# Reading a nanobody interface on RlpA

A tryptophan, set in a strand beside a tyrosine, marks the site considered here on the bacterial endolytic peptidoglycan transglycosylase RlpA. Every structure and binding outcome below is computed, and none is measured.

Target sequence: MPFARFAALAVLAVALSGCASRGGPPGEGWGTEAPSDSGPAAHEAREIGRGLASWYGEPHHGRRTANGEVFDMNTLTAAHKTLPFGTRVRVENPATGQAVVVRINDRGPFRPGRVIDLSRAAAERIGLVQAGVAPVVLYAAD

Starting nanobody: QVQLQESGGGLVQAGGSLRLSCAASGNLLRINGMGWYRQAPGKEREFVAAIYVSGYTEYADSVKGRFTISRDNAKNTVYLQMNSLKPEDTAVYYCASPSEFYWGQGTQVTVSS

Here is the predicted structure of the unmutated complex.
């Protein structure tokens, strides 16, 4: 038998009185408190790499990436040596405290120490553009 | 399309100096990283130095303290000043933007002992 589903109904004056839920209104699609999406769990996700990140942009814009897509520097994509195309990666810049999720659609960089090259849009999200290169931590993203 | 052209290679005696230049046909301010790589006969191409849009520089350990990379955005040019040259520095030197996947044609540097 499913657990106690009756508790949500009447705590506050919105729906009916009585033993109503303390949550949102009764109904489908609403009534469960949404968790914060910025919680510590994102930082405790599985680390899959760390090293230097750089970015690429306008001279490559409109050319094809290694997976055959047209590179659009305004979308959140990245180049990685080995991750399957389509893999989503959370890229964190510890210097700025900012992070972005990118989709792998390209190959490279093939230089030791550099672990990922971001689209310009992704680099902007984590404050990498002006620096040109910075240390990052990579996490698996869902 | 960005095109890169190296110049300044040549023959020099050990202990001497050369300055390499890399002229870009595109706007260097829109190219994040520029650098130098080299390839000696029978060896793999190796990283030498890079300069980023911020002015941050990187050097291979084998050239630190002897080589200096710089850029002149007004001239769309990146330079590699090579001092205290050794015979081991003999190679074809390539200008490249690894982040933008562009490579020059190369310029030969030969250091005689």
């Amino acid at each position: 038998m499913p657990f106690a589903r009756f508790a949500a109904l009447a705590v506050l004056a919105v729906a009916l009185s009585g033993c109503a839920s303390r949550g949102g209104p009764p109904g489908e699609g609403w009534g469960t408190e949404a968790p914060s999406d910025s919680g510590p769990a994102a930082h405790e996700a599985r680390e899959i790499g760390r090293g230097l990140a750089s970015w690429y942009g306008e001279p490559h814009h409109g050319r094809r990436t290694a997976n055959g897509e047209v590179f659009d520097m305004n979308t959140l994509t990245a180049a990685h040596k080995t991750l399957p195309f389509g893999t989503r990666v959370r890229v964190e810049n510890p210097a700025t405290g900012q992070a972005v999720v990118v989709r792998i659609n390209d190959r490279g960089p093939f230089r030791p120490g550099r672990v990922i090259d971001l689209s310009r849009a992704a680099a902007e999200r984590i404050g990498l553009v002006q620096a040109g290169v910075a240390p990052v931590v990579l996490y698996a993203a869902d | 399309q960005v095109q890169l052209q190296e110049s300044g290679g040549g023959l020099v005696q050990a202990g001497g100096s050369l300055r390499l230049s890399c002229a870009a046909s595109g706007n260097l301010l829109r190219i994040n990283g520029m650098g130098w790589y080299r390839q000696a006969p029978g060896k793999e191409r190796e990283f030498v130095a890079a300069i980023y849009v911020s002015g941050y520089t990187e050097y291979a350990d084998s050239v630190k303290g002897r080589f200096t990379i710089s850029r002149d955005n007004a001239k769309n040019t990146v330079y590699l000043q090579m001092n205290s040259l050794k015979p081991e520095d003999t190679a074809v030197y390539y200008c490249a933007s690894p982040s933008e996947f562009y490579w020059g044609q190369g310029t030969q540097v030969t250091v005689s002992s």

Numbering is sequential along each chain. Substitutions are always in the binder, and each step is compared with the baseline, the best design so far.

## Step 1

Do valine in place of Met34, phenylalanine in place of Ser99 and tyrosine in place of Phe101 reduce predicted affinity?

Result: No, they raise it greatly, and this becomes the baseline. In a shifted pose, CDR3's Tyr101 still meets target His60, adds packing on target Tyr56 and hydrogen-bonds to Asp117, which phenylalanine's side chain cannot do. Phe99 rests on target Arg114, which serine only grazed. Position 34 makes no steady contact either way, and the credit cannot be divided.

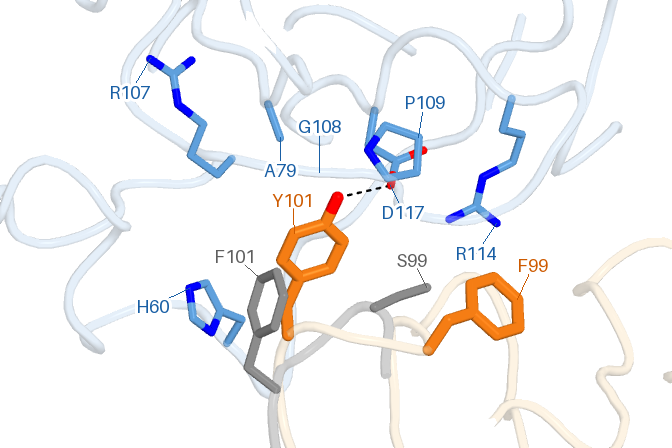
Tyr101 and Phe99 near target His60, Arg114 and Asp117, with old side chains gray, new ones orange and target residues blue. The close-ups each come from a single predicted structure, whose polar contacts are dashed; a bond that most other predictions lack is treated as absent in the text.

## Step 2

How should phenylalanine in place of Asn32, with methionine in place of Tyr52, rank against the baseline?

Result: Far below it in predicted binding, with no reliable pose. In the baseline, CDR1's Asn32 hydrogen-bonds to target Ser54 and the backbone of Trp55 and Gly132, while CDR2's Tyr52 bonds to target Arg114 and leans on Val133. The greasy replacements probably cannot supply those bonds.

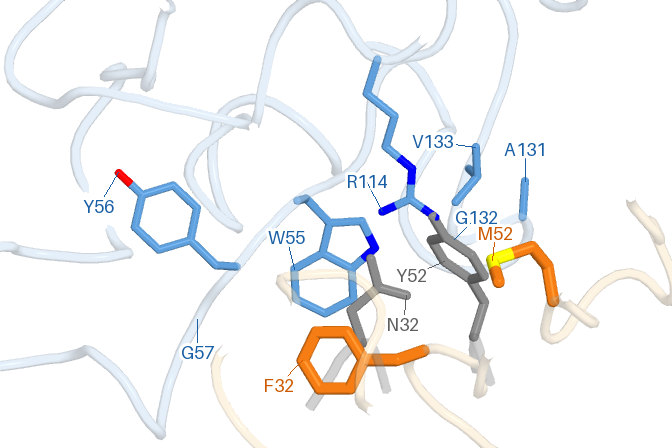
Phe32 and Met52 with target Trp55, Arg114, Gly132 and Val133.

## Step 3

How does predicted binding shift with glycine in place of Asn32, arginine in place of Tyr56 and alanine in place of Pro98?

Result: It shifts sharply downward. The binder docks differently, and Gly32 lacks asparagine's bonds. Arg56 leaves target Val133 for a salt bridge with Asp117, but sits near the like-charged Arg114. Ala98 meets target Phe110. A new salt bridge need not mean a better design.

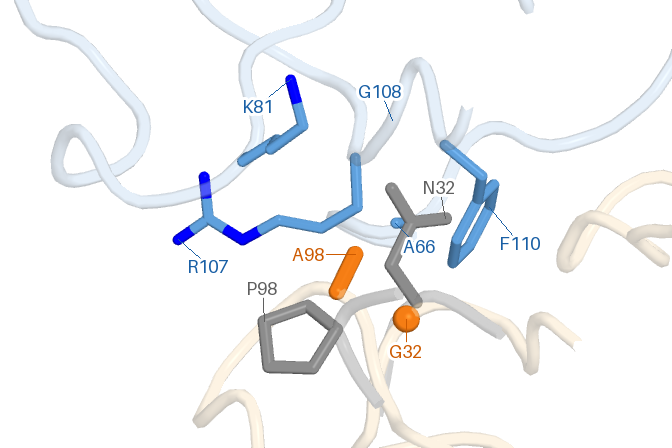
Gly32 and Ala98 near target Ala66, Arg107 and Phe110, with the old binder overlaid.

## Step 4

Are glutamine in place of Phe99 and isoleucine in place of Glu100 harmful or helpful to the complex?

Result: Harmful, the prediction says. In a different pose, position 99 loses its packing on target Arg114. Ile100 removes an acid from beside target Asp117, but also gives up glutamate's hydrogen bond to the Phe110 backbone, which may matter more.

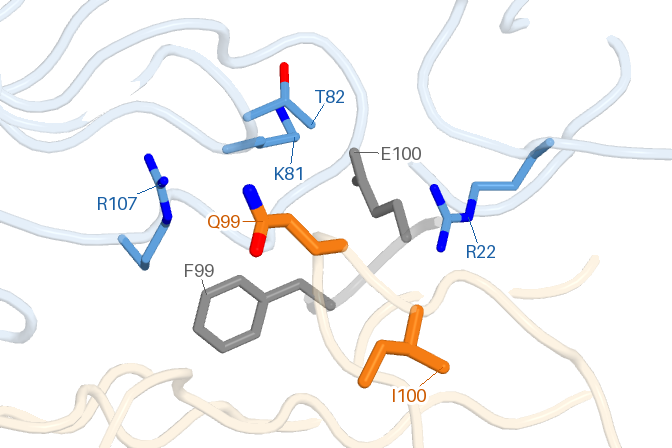
Gln99 and Ile100 near target Lys81 and Arg107, with the old binder overlaid.

## Step 5

Is glutamate in place of Tyr52, with glycine in place of Ser54, a downgrade?

Result: Yes, a large predicted downgrade, without a dependable pose. Glutamate might attract target Arg114, but lacks the ring that covers Val133. Glycine forfeits serine's hydrogen bond to the backbone of target Ala131. This step cannot separate the two losses.

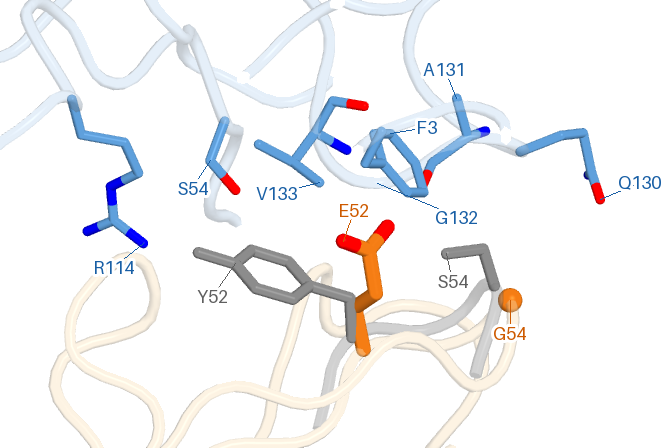
Glu52 and Gly54 overlaid on the earlier pose, near target Arg114, Ala131 and Val133.

## Step 6

Do phenylalanine in place of Ser54 and glutamine in place of Tyr101 reduce predicted affinity?

Result: Yes, severely, and no convincing pose emerges. Phenylalanine may be too bulky where serine nestles against target Ala131. Glutamine is polar but may not reach Asp117 or replace tyrosine's packing on target Tyr56 and His60.

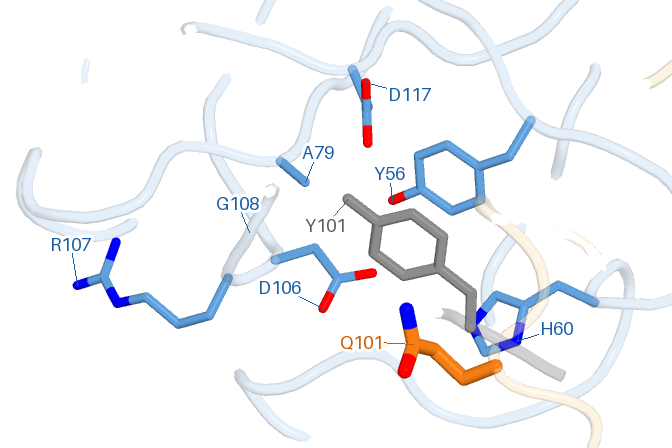
Gln101 overlaid on the earlier pose, near target Tyr56, His60 and Asp117.

## Step 7

Where should alanine in place of Pro98, with serine in place of Phe99, rank?

Result: Above the baseline in predicted binding, so both carry forward. Proline only brushed target Pro59 and His60, whereas Ala98 makes a backbone hydrogen bond to Arg114, perhaps because the loop is freer. The restored Ser99 touches target Tyr56 and bonds to Arg5 through its backbone. As the pose shifts, binder Tyr101 engages target Asp106.

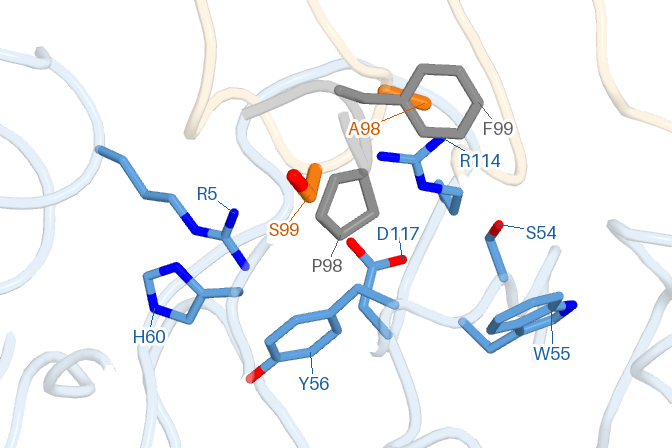
Ala98 and Ser99 with target Arg5, Tyr56 and Arg114.

## Step 8

Which way does predicted binding move with glycine in place of Ala98 and phenylalanine in place of Tyr101?

Result: Steeply downward. Phe101 still packs on target His60 but has no hydroxyl for Asp106. Gly98 loses the bond to target Arg114, and binder Ser99 leaves target Tyr56. The missing hydroxyl and a floppier loop are both plausible causes.

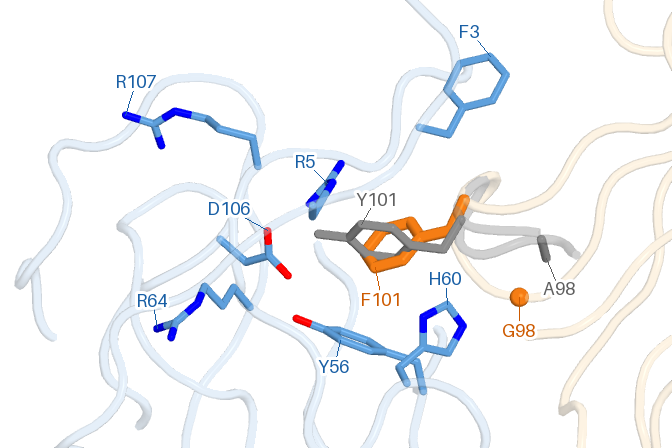
Gly98 and Phe101 with target Tyr56, His60 and Asp106.

## Step 9

Do valine in place of Asn32, glutamate in place of Ser99 and asparagine in place of Glu100 help or harm the complex?

Result: They are predicted to harm it badly. The binder settles into another pose, where Glu99 pairs with target Arg107. Val32 and Asn100 make no lasting contact, so the bonds to the backbone of target Trp55, Gly132 and Phe110 disappear.

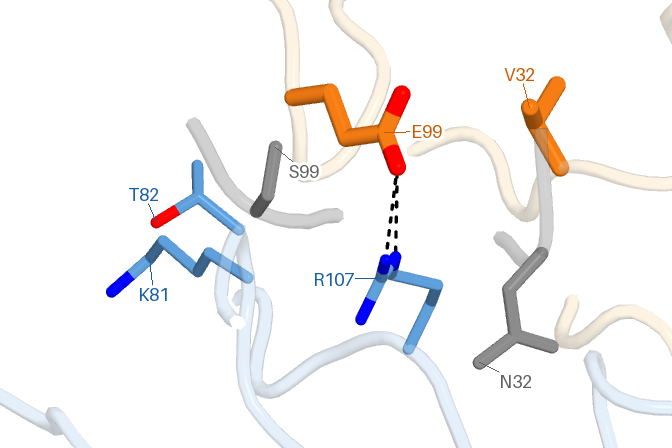
Val32 and Glu99 with target Lys81 and Arg107, with the old binder overlaid.

## Step 10

Should lysine in place of Ala98, with arginine in place of Tyr101, count as a downgrade?

Result: No, it is a predicted upgrade and the new baseline. Lys98 lies along target Tyr56 and forms a salt bridge with Asp117. Arg101 trades tyrosine's hydrogen bond to target Asp106 for a salt bridge. The pose shifts, bringing binder Gln1 onto target Glu58 and Pro59. Long, positive side chains appear to suit these aspartates.

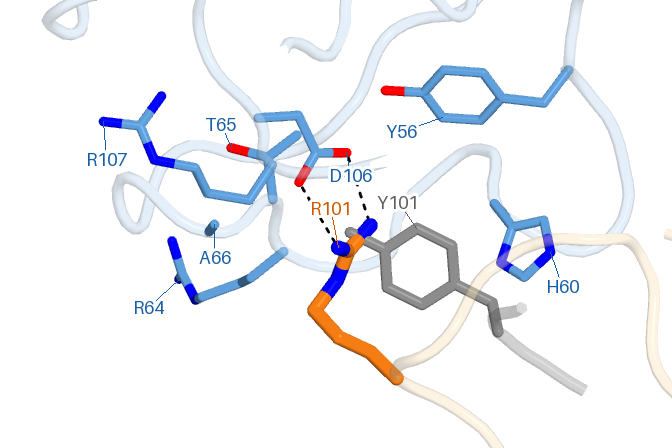
Arg101 with target His60, Arg64 and Asp106.

## Step 11

Do tyrosine in place of Asn32 and histidine in place of Tyr52 lower predicted affinity?

Result: Yes, greatly, leaving no trustworthy pose. Both newcomers can hydrogen-bond, so geometry may be the problem. Tyrosine is much larger than the asparagine fitted against target Trp55 and Gly132, and histidine is shorter than the tyrosine reaching Arg111 and Arg114.

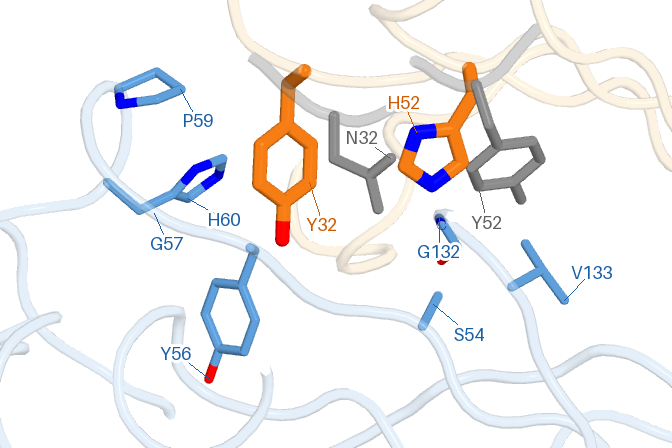
Tyr32 and His52 with target Ser54, Gly132 and Val133.

## Step 12

How should a variant with leucine in place of Tyr56, tyrosine in place of Ser99 and isoleucine in place of Arg101 rank?

Result: Far below the baseline in predicted binding. Leu56 only skims target Val133, where tyrosine packed. Ile101 touches target His60 but abandons the Asp106 salt bridge, and position 99 offers no steady contact before or after.

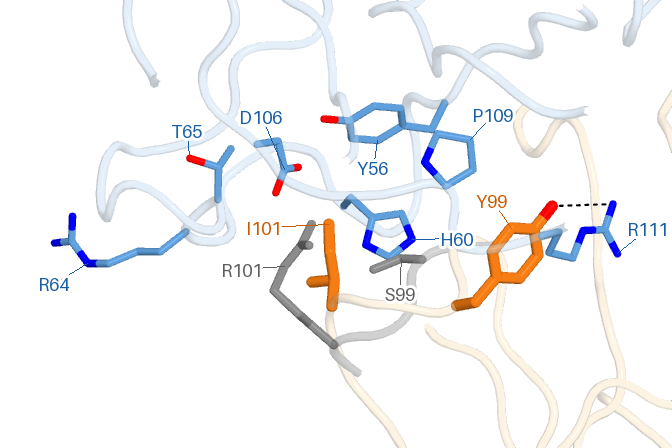
Ile101 and Tyr99 with target Tyr56, His60 and Asp106.

## Step 13

How does predicted binding respond to glycine in place of Arg30, isoleucine in place of Glu58 and phenylalanine in place of Arg101?

Result: It falls a long way, and the pose is uncertain. Each substitution removes a charged partner: binder Arg30 paired with target Glu58, binder Glu58 with target Arg111, and binder Arg101 with target Asp106. Their individual costs are unknown.

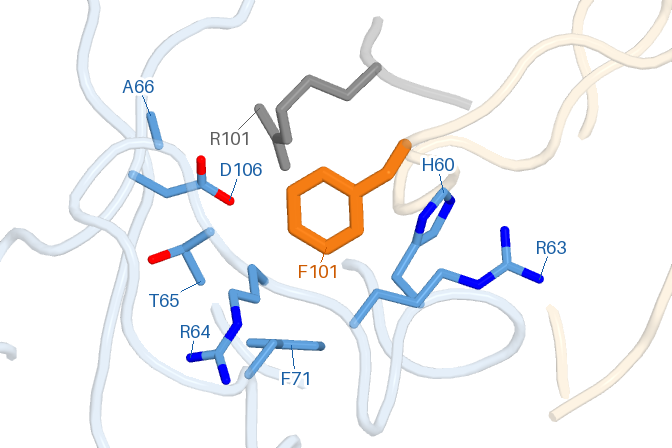
Phe101 overlaid on the earlier pose, near target His60, Arg63 and Asp106.

## Step 14

Are glycine in place of Ser54 and aspartate in place of Glu58 harmful or helpful?

Result: Helpful in the prediction, and both are kept. The shorter Asp58 preserves the salt bridge with target Arg111. Gly54 gives up its bond to target Ala131, while binder Tyr52 gains packing on target Ser54 and binder Tyr56 on target Leu52. Smaller side chains may let CDR2 settle better, though binder Asn32 and Tyr52 each lose a hydrogen bond. Glycine's tolerance here points suspicion at Glu52 in step 5.

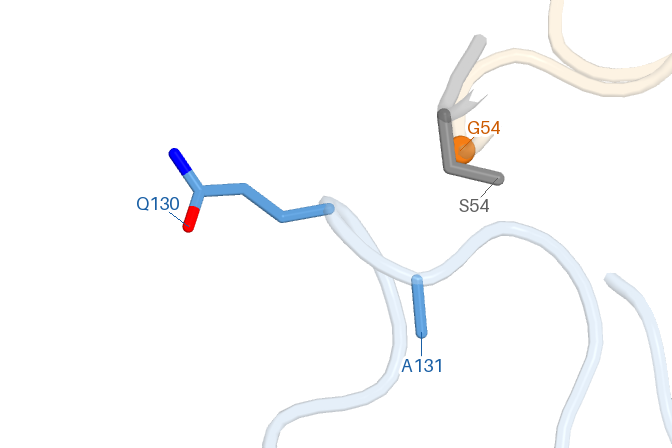
Gly54 beside target Gln130 and Ala131.

## Step 15

Is a variant with arginine in place of Asn32, serine in place of Asp58 and phenylalanine in place of Tyr102 a downgrade?

Result: Yes, a steep one by prediction, with no credible pose. Arginine may crowd asparagine's niche at target Trp55 and Gly132, and serine cannot form the salt bridge with Arg111. Phenylalanine keeps the ring that rested on target Arg63, making it the mildest change chemically.

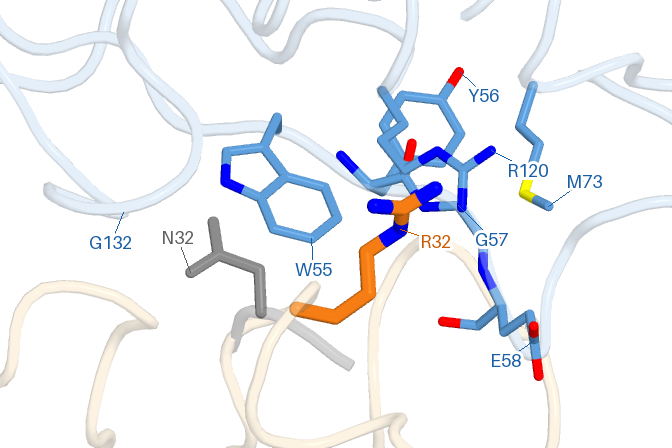
Arg32 overlaid on the earlier pose, near target Trp55, Glu58 and Gly132.

## What this target wants

The best design comes from step 14. It differs from the start by Val34, Gly54, Asp58, Lys98 and Arg101, and is predicted to bind far better, with a confidently modelled interface.

Final nanobody: QVQLQESGGGLVQAGGSLRLSCAASGNLLRINGVGWYRQAPGKEREFVAAIYVGGYTDYADSVKGRFTISRDNAKNTVYLQMNSLKPEDTAVYYCASKSERYWGQGTQVTVSS

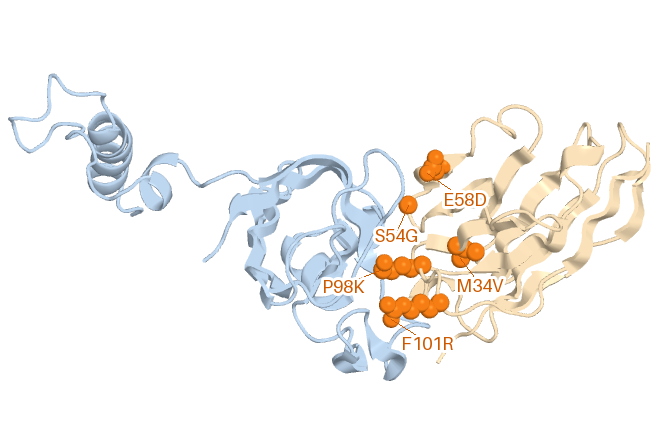
The final complex, target pale blue and binder pale orange, with side chains that differ from the start as orange spheres.

Because substitutions always came in groups, the preferences are inferences. The predictions favor asparagine at binder position 32, against the backbone of target Trp55 and Gly132. They favor tyrosines at binder positions 52 and 56 over target Val133, with the first also bonding to Arg114, and a small residue at 54.

They also favor matched charges: binder Arg30 for target Glu58, an acid at binder position 58 for Arg111, and binder Lys98 for Asp117. Position 101 does best with a long hydrogen-bond donor, tyrosine or arginine, although Arg101's bridge to target Asp106 is not among the final model's steady contacts. Binder Phe47 and Tyr102 add packing on target Arg111 and Arg63.

The predictions weigh against replacing binder Asn32 or either CDR2 tyrosine, adding bulk at 54, removing the acid at 58, and making 101 purely hydrophobic.